# Side-chain substitutions in a minibinder against ribosomal protein eL33

The target is large ribosomal subunit protein eL33 from Thermoprotei.

Target sequence: MSSKVWMTLGTGVILGYRFGNREQNPNQVLVKVLSTILKNPHNLVGARILVRDGYGNTYYGRVIKVHGSGKNKVVIARFNNNLPGQVIGSRVDIFKLRSS

Starting binder sequence: SEMTERELLEIAISDYKIAKQLLNEESEEDQDYKQSGVDLLNEDYGMNVTYDEAKANIDKYIAELEKMLAEEEAAEAAAAQQ

Co-folded model of the target and the binder:
Amino acid sequence: MSSKVWMTLGTGVILGYRFGNREQNPNQVLVKVLSTILKNPHNLVGARILVRDGYGNTYYGRVIKVHGSGKNKVVIARFNNNLPGQVIGSRVDIFKLRSS
Amino acid sequence: SEMTERELLEIAISDYKIAKQLLNEESEEDQDYKQSGVDLLNEDYGMNVTYDEAKANIDKYIAELEKMLAEEEAAEAAAAQQ
Repeated sequence: MSSKVWMTLGTGVILGYRFGNREQNPNQVLVKVLSTILKNPHNLVGARILVRDGYGNTYYGRVIKVHGSGKNKVVIARFNNNLPGQVIGSRVDIFKLRSS
Repeated sequence: SEMTERELLEIAISDYKIAKQLLNEESEEDQDYKQSGVDLLNEDYGMNVTYDEAKANIDKYIAELEKMLAEEEAAEAAAAQQ
């Protein structure tokens, strides 16, 4: 495996599940972008994202699309597992990996 | 910062599980997700698979990665005992 280097693109906060309380896809969430080195939120699509819970678990995901027009800087992320409700409101890191 | 092998395997497993979700997506709202699942595997991991090949084998790919992670964790535990 070639070496990979973490490159921070920004931070955000999980607002809630993409489809609300219906829980059809509880592994998809709305993320408000708090800060980013990228001016256009559409450039975050494809980025990796992570959140940690208070029990030491790390959840990895990907930004899959911009919510709405992107004016409110909300993106949709999909995680590999359903997220527990306790991560709603948690800060997330948005990043990419580069070969060194 | 340089990522450890364990961290890279954890990320790869997550990515492949997300690809599995995308390959199996049946929602009318997000019809393009199937191609996105294939693209994730091919662009980020260089797999050169078709949709049908990926869908048929994604569980096998994940299982192999999970085996590699377990071996890495065992190696780390063994090293820590020395």

All structures and effects on binding described here are computational predictions, not measurements.

## The binder's N-terminus and flanking contacts

The first design combines Ser1→Trp, Gln21→His and Tyr33→Trp. Ser1 pairs backbones with target Trp6, Gln21 hydrogen-bonds to target Asn27, Arg78, Phe79 and Asn80, and Tyr33 contacts target Arg18 and Ile64. The substitutions render the binder less potent in prediction, with no reliable placement. Histidine may be unable to reproduce glutamine's hydrogen bonds, though either tryptophan could also be responsible.

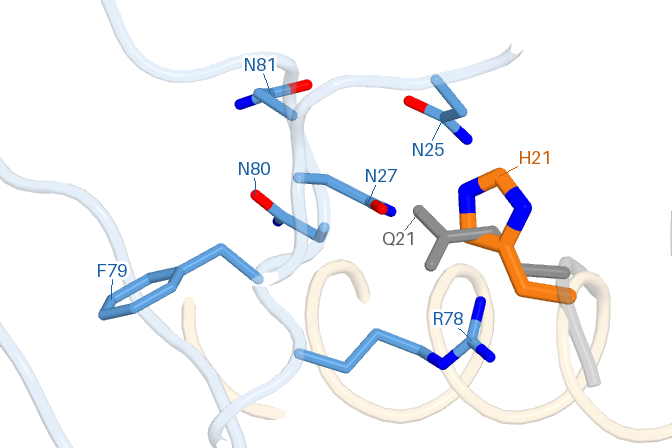
Gln21→His near target Asn27, Arg78, Phe79 and Asn80, with the old side chain gray, the new one orange and target residues blue. Only one of the repeated predictions is pictured each time, with dashes for its possible hydrogen bonds; the description keeps to bonds found in a majority of the models.

Glu2→Asp and Leu8→Met alter residues that contact target Ser3 and Lys4, respectively. Judged against the working design, still the starting sequence, the modelled hold is looser. The binding mode is uncertain, and neither substitution can be singled out.

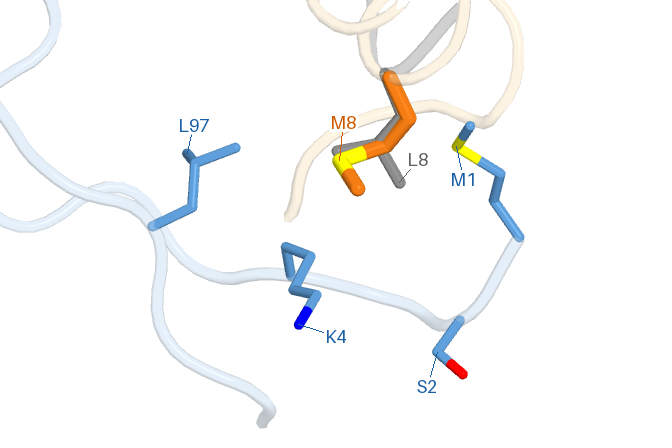
Leu8→Met beside target Met1, Lys4 and Leu97.

Lys17→Ala, Leu40→Lys and Asp44→Ser come next. Lys17 rests against target Asn80, while Leu40 grazes target Arg62 and Asp44 forms a salt bridge with it. With these in place, the binder is predicted to underperform badly and has no dependable pose. Removing an acid and adding a base beside an arginine plausibly creates repulsion.

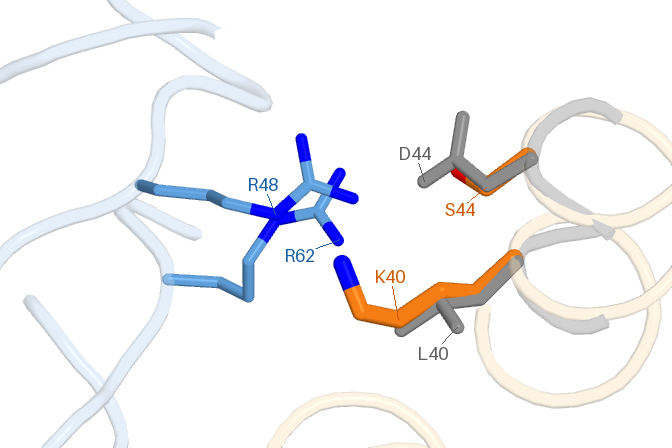
Asp44→Ser and Leu40→Lys, overlaid on the earlier pose, near target Arg48 and Arg62.

Glu5→Asp shortens a side chain lying against target Met1, and Glu10→Arg reverses a charge at the edge of target Tyr60. The variant is computed to be a much weaker binder. It finds no clear placement, which such peripheral contacts do not readily explain.

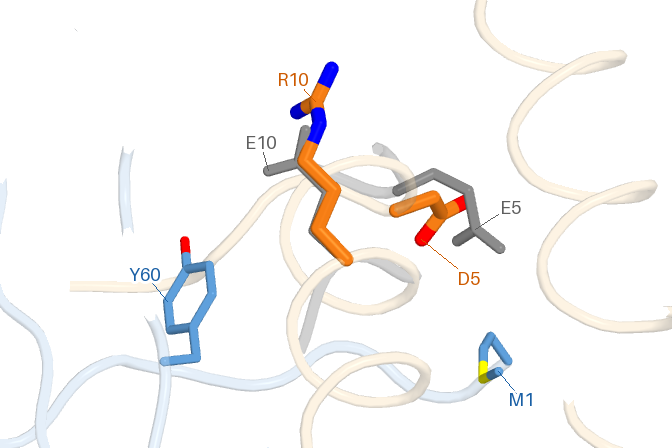
Glu5→Asp and Glu10→Arg, overlaid on the earlier pose, with target Met1 and Tyr60.

## The hydrophobic patch and its margins

Met3→Val, Ile11→Leu and Asp44→Gln are made together. Met3 packs against target Lys4, Trp6 and Leu97, Ile11 against target Arg48, Tyr60, Phe95 and Leu97, and Asp44 pairs with target Arg62. The predicted outcome is a wash. Val3 keeps the backbone hydrogen bond to target Lys4, Leu11 meets target Trp6, Tyr60 and Leu97, and Gln44 loses the salt bridge. The patch apparently accepts other aliphatic side chains.

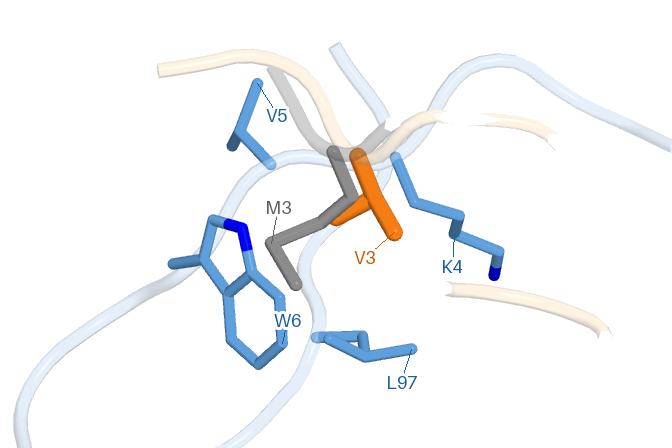
Met3→Val among target Lys4, Val5, Trp6 and Leu97.

Leu8→Met returns with Glu29→Val and Leu40→Met. Leu8 touches target Lys4, whereas Glu29 and Leu40 only skim target Phe19 and Arg62. Predicted binding is probably indistinguishable from the working design's. Met8 additionally reaches target Leu97, and Met40 settles against target Arg62. Methionine at position 8 thus seems tolerable, casting suspicion on Glu2→Asp in the earlier pair.

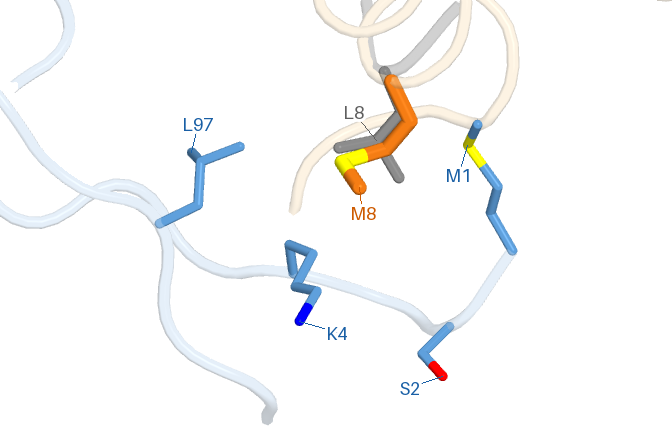
Leu8→Met with target Met1, Lys4 and Leu97.

Glu5→Arg reverses the charge lying against target Met1. It renders the binder more potent in the model and enters the working design. Arg5 only brushes that methionine, and binder Glu2 stops packing against target Ser3, so the contacts do not explain the gain.

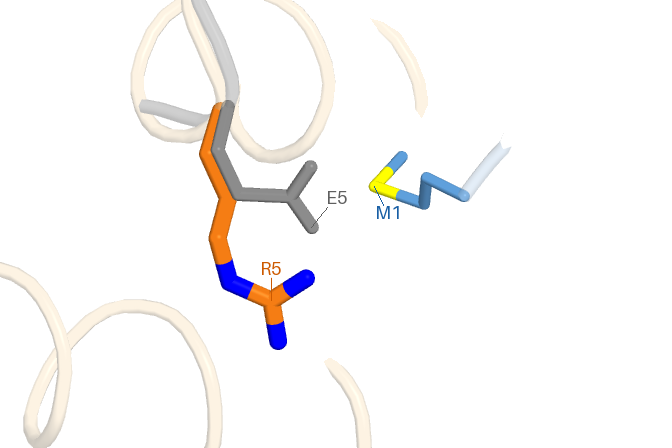
Glu5→Arg beside target Met1.

## The target's basic residues

Asp44→Glu lengthens the acid paired with target Arg62. The variant's predicted hold is looser, although Glu44 bridges both Arg48 and Arg62 of the target. The longer acid may crowd binder Asp15, which shares those partners, as neutral glutamine might not. An added salt bridge need not help.

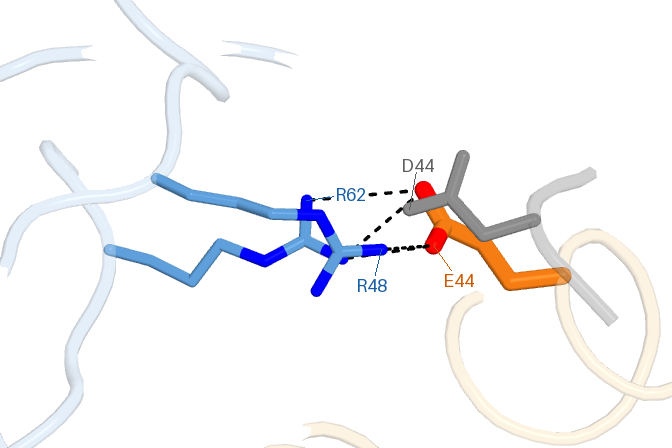
Asp44→Glu with target Arg48 and Arg62.

Gly37→Ala and Leu40→Ile both lie in the second helix, where Gly37 has no lasting target contact and Leu40 now rests on target Arg62. With both in place, the binder is predicted to outperform the working design, and they are carried forward. Ala37 stays clear of the target, Ile40 only grazes the arginine, and binder Tyr45 gains a hydrogen bond to target Arg48. Alanine may steady the helix, but its contribution is not isolated.

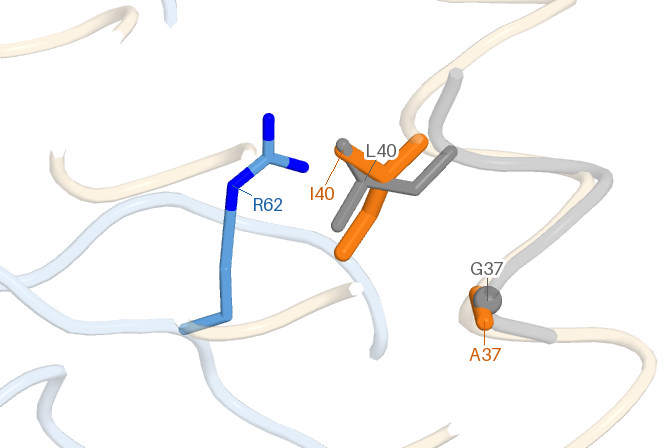
Leu40→Ile and Gly37→Ala near target Arg62.

Glu29→Thr removes an acid that now bridges target Arg18 and Lys65. The variant is computed to be an equivalent binder. Thr29 makes little contact, but binder Asp30 takes over both salt bridges, suggesting that neighbouring acids can stand in for each other.

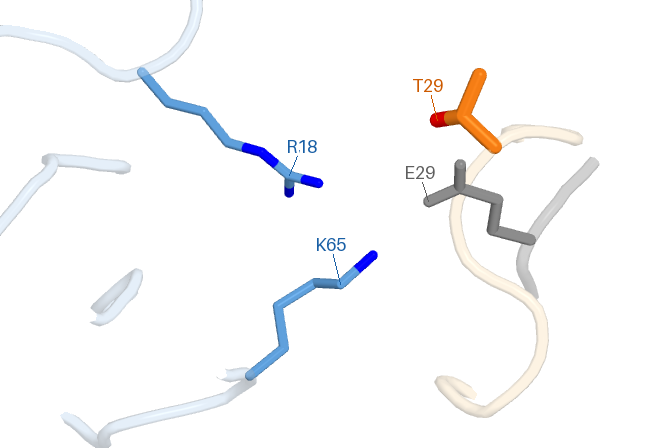
Glu29→Thr near target Arg18 and Lys65.

Asp15→Asn neutralises the residue bridging target Arg48 and Arg62. The predicted outcome is a large loss, leaving no credible pose. Because asparagine is almost the same size, the negative charge is probably what these arginines require.

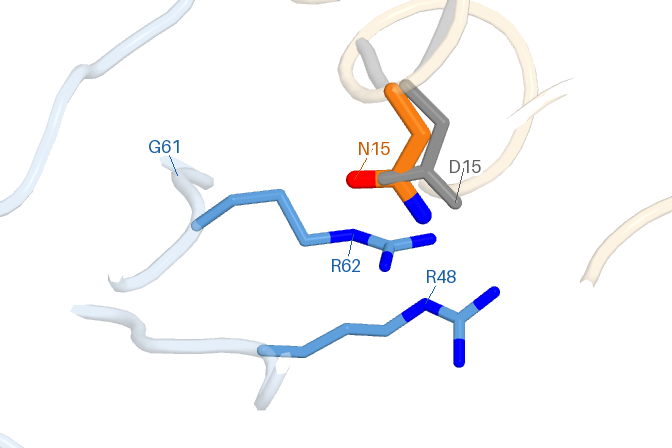
Asp15→Asn, overlaid on the earlier pose, with target Arg48, Gly61 and Arg62.

Asp30→Gln and Asp32→Glu change residues currently without stable target contacts, while Tyr33→Met replaces a ring touching target Arg18 and Ile64. The variant is modelled as probably tighter and becomes the working design. Glu32 forms a salt bridge with target Lys65, Gln30 remains unengaged, and Met33 loses the hydrogen bond and only skirts target Ile64. Glutamate's longer reach may help, although the three substitutions share the credit.

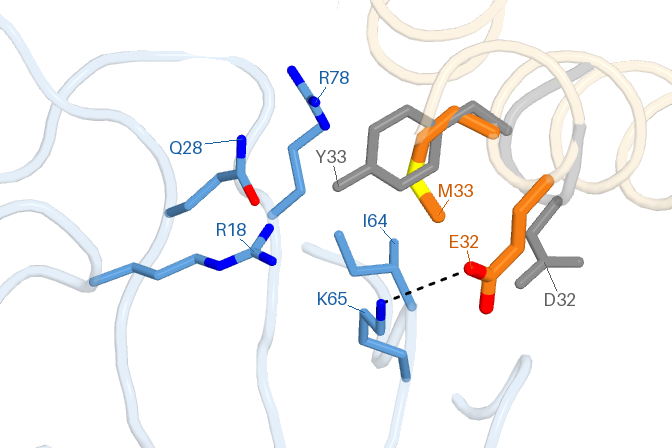
Tyr33→Met and Asp32→Glu near target Arg18, Ile64 and Lys65.

## The first helix and adjoining positions

Ser14→Glu, Asp15→Ala and Gln31→Lys follow. Ser14 hydrogen-bonds to target Asn80 and the backbone of target Tyr60, Asp15 bridges the arginine pair, and Gln31 has no regular partner. The substitutions render the binder far less potent in prediction, with no settled placement. This again fits a need for charge at position 15, though glutamate may also be too bulky at position 14.

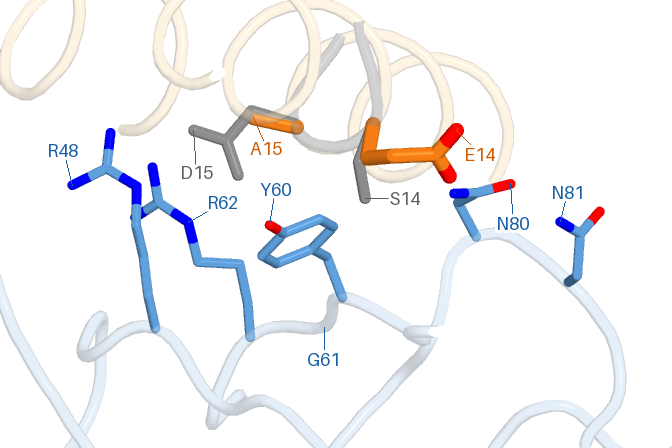
Ser14→Glu and Asp15→Ala, overlaid on the earlier pose, near target Arg48, Tyr60, Arg62 and Asn80.

Leu22→Glu places an acid where leucine lies against target Arg78. The modelled hold is neither firmer nor looser. Glu22 keeps the packing and adds a salt bridge, perhaps redundant because binder Glu25 already pairs with this arginine.

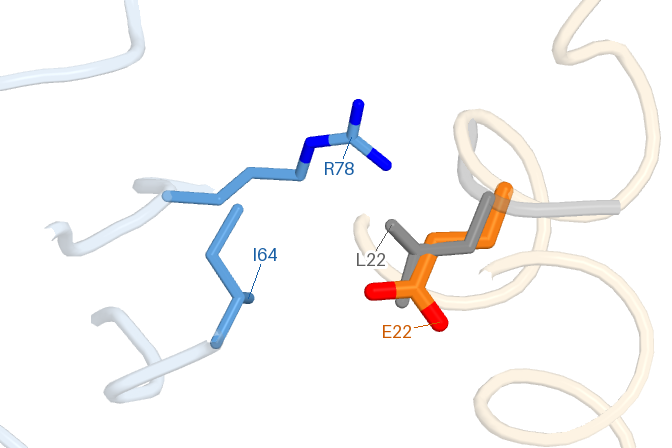
Leu22→Glu beside target Ile64 and Arg78.

Glu2→Ser, Ile18→Ser and Leu22→Gln affect a hydrogen bond to target Ser3, packing against target Gly61 and Arg78 through Asn80, and a further contact with target Arg78, respectively. The binder is predicted to underperform severely, and its pose is unresolved. Since position 22 tolerates polar glutamate, the other two substitutions are likelier causes.

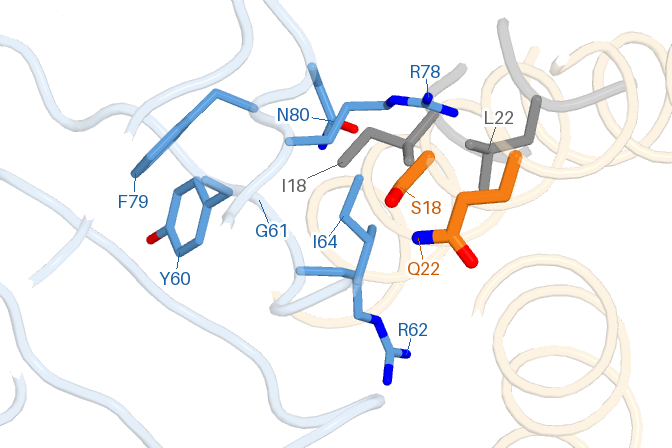
Ile18→Ser and Leu22→Gln near target Gly61, Arg78, Phe79 and Asn80.

Ile18→Met revisits that site, together with Arg5→Val and Tyr45→Ala. Arg5 brushes target Met1, and Tyr45 hydrogen-bonds to target Arg48. The variant is computed to be a much weaker binder. Met18 retains isoleucine's partners, but Val5 and Ala45 lose contact, and the binder's N-terminus loses its backbone pairing with target Lys4 and Trp6. These peripheral losses may matter more than the methionine.

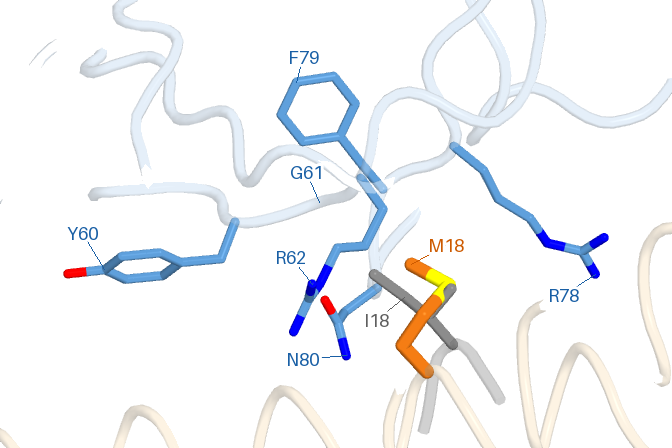
Ile18→Met among target Gly61, Arg78, Phe79 and Asn80.

Tyr16→Phe removes a hydroxyl from a residue with no persistent target contact. The predicted outcome is a wash. Phe16 likewise stays off the target, which probably explains why only minor packing shifts occur elsewhere.

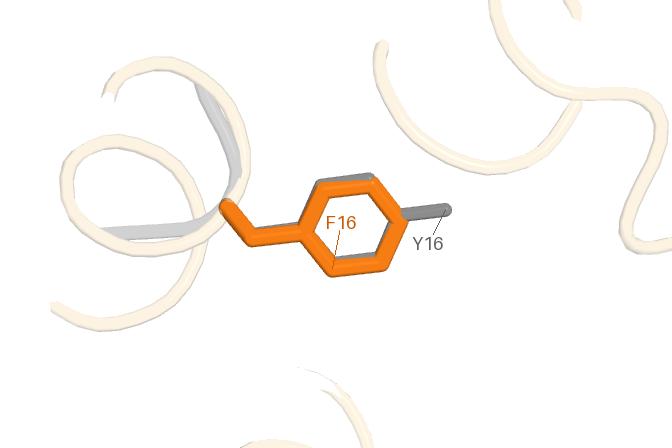
Tyr16→Phe, with no target residue near enough to draw.

Glu2→Asn, Leu22→Met and Ile40→Val change residues that hydrogen-bond to target Ser3, pack against target Arg78 and graze target Arg62, respectively. Predicted binding is probably far looser. All three replacements make only glancing contact, while binder Glu29 loses its salt bridges and Tyr45 its hydrogen bond. Every design replacing Glu2 fares worse, although none changes it alone.

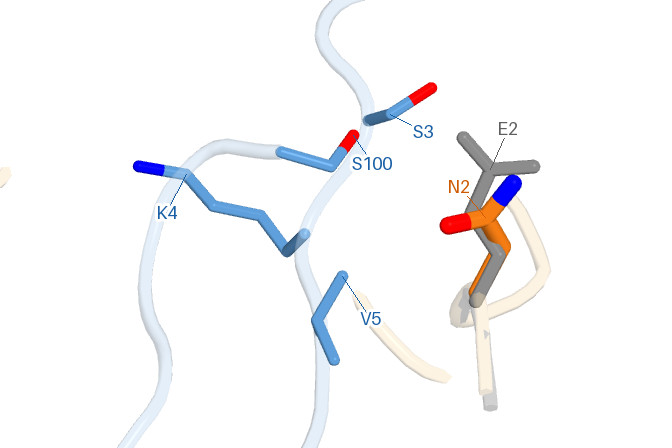
Glu2→Asn near target Ser3, Lys4, Val5 and Ser100.

## The interface as a whole

The best design carries Glu5→Arg, Asp30→Gln, Asp32→Glu, Tyr33→Met, Gly37→Ala and Leu40→Ile. It is confidently placed and predicted to bind far better than the starting sequence.

Final binder sequence: SEMTRRELLEIAISDYKIAKQLLNEESEEQQEMKQSAVDILNEDYGMNVTYDEAKANIDKYIAELEKMLAEEEAAEAAAAQQ

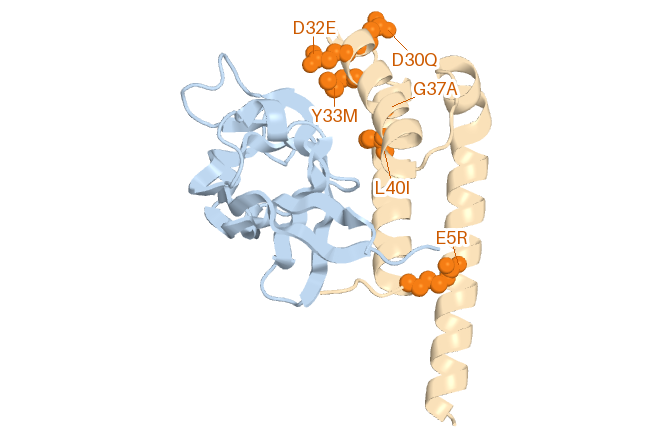
The final complex, with the target pale blue, the binder pale orange and the substituted side chains as orange spheres.

The predictions most clearly favor an acid at binder position 15, facing target Arg48 and Arg62. Nearby, they prefer aspartate to glutamate at 44, and a Tyr45 hydrogen bond accompanies one gain. Acids at 25, 29 and 32 complement target Arg78, Arg18 and Lys65, with some apparent redundancy.

Aliphatic residues at binder positions 3, 8 and 11 cover the target patch around Trp6, Tyr60 and Leu97, beside the N-terminal backbone pairing. Glu2, small polar Ser14, hydrophobic Ile18 and hydrogen-bonding Gln21 appear worth keeping, although each is changed only in combination. Arginine is favored at 5 for unclear reasons, as is Ala37 together with Ile40.

The predictions argue against neutralising Asp15 and, less certainly, against placing a base beside target Arg62 or disturbing the N-terminal pairing. They also caution against assuming that each extra salt bridge strengthens binding.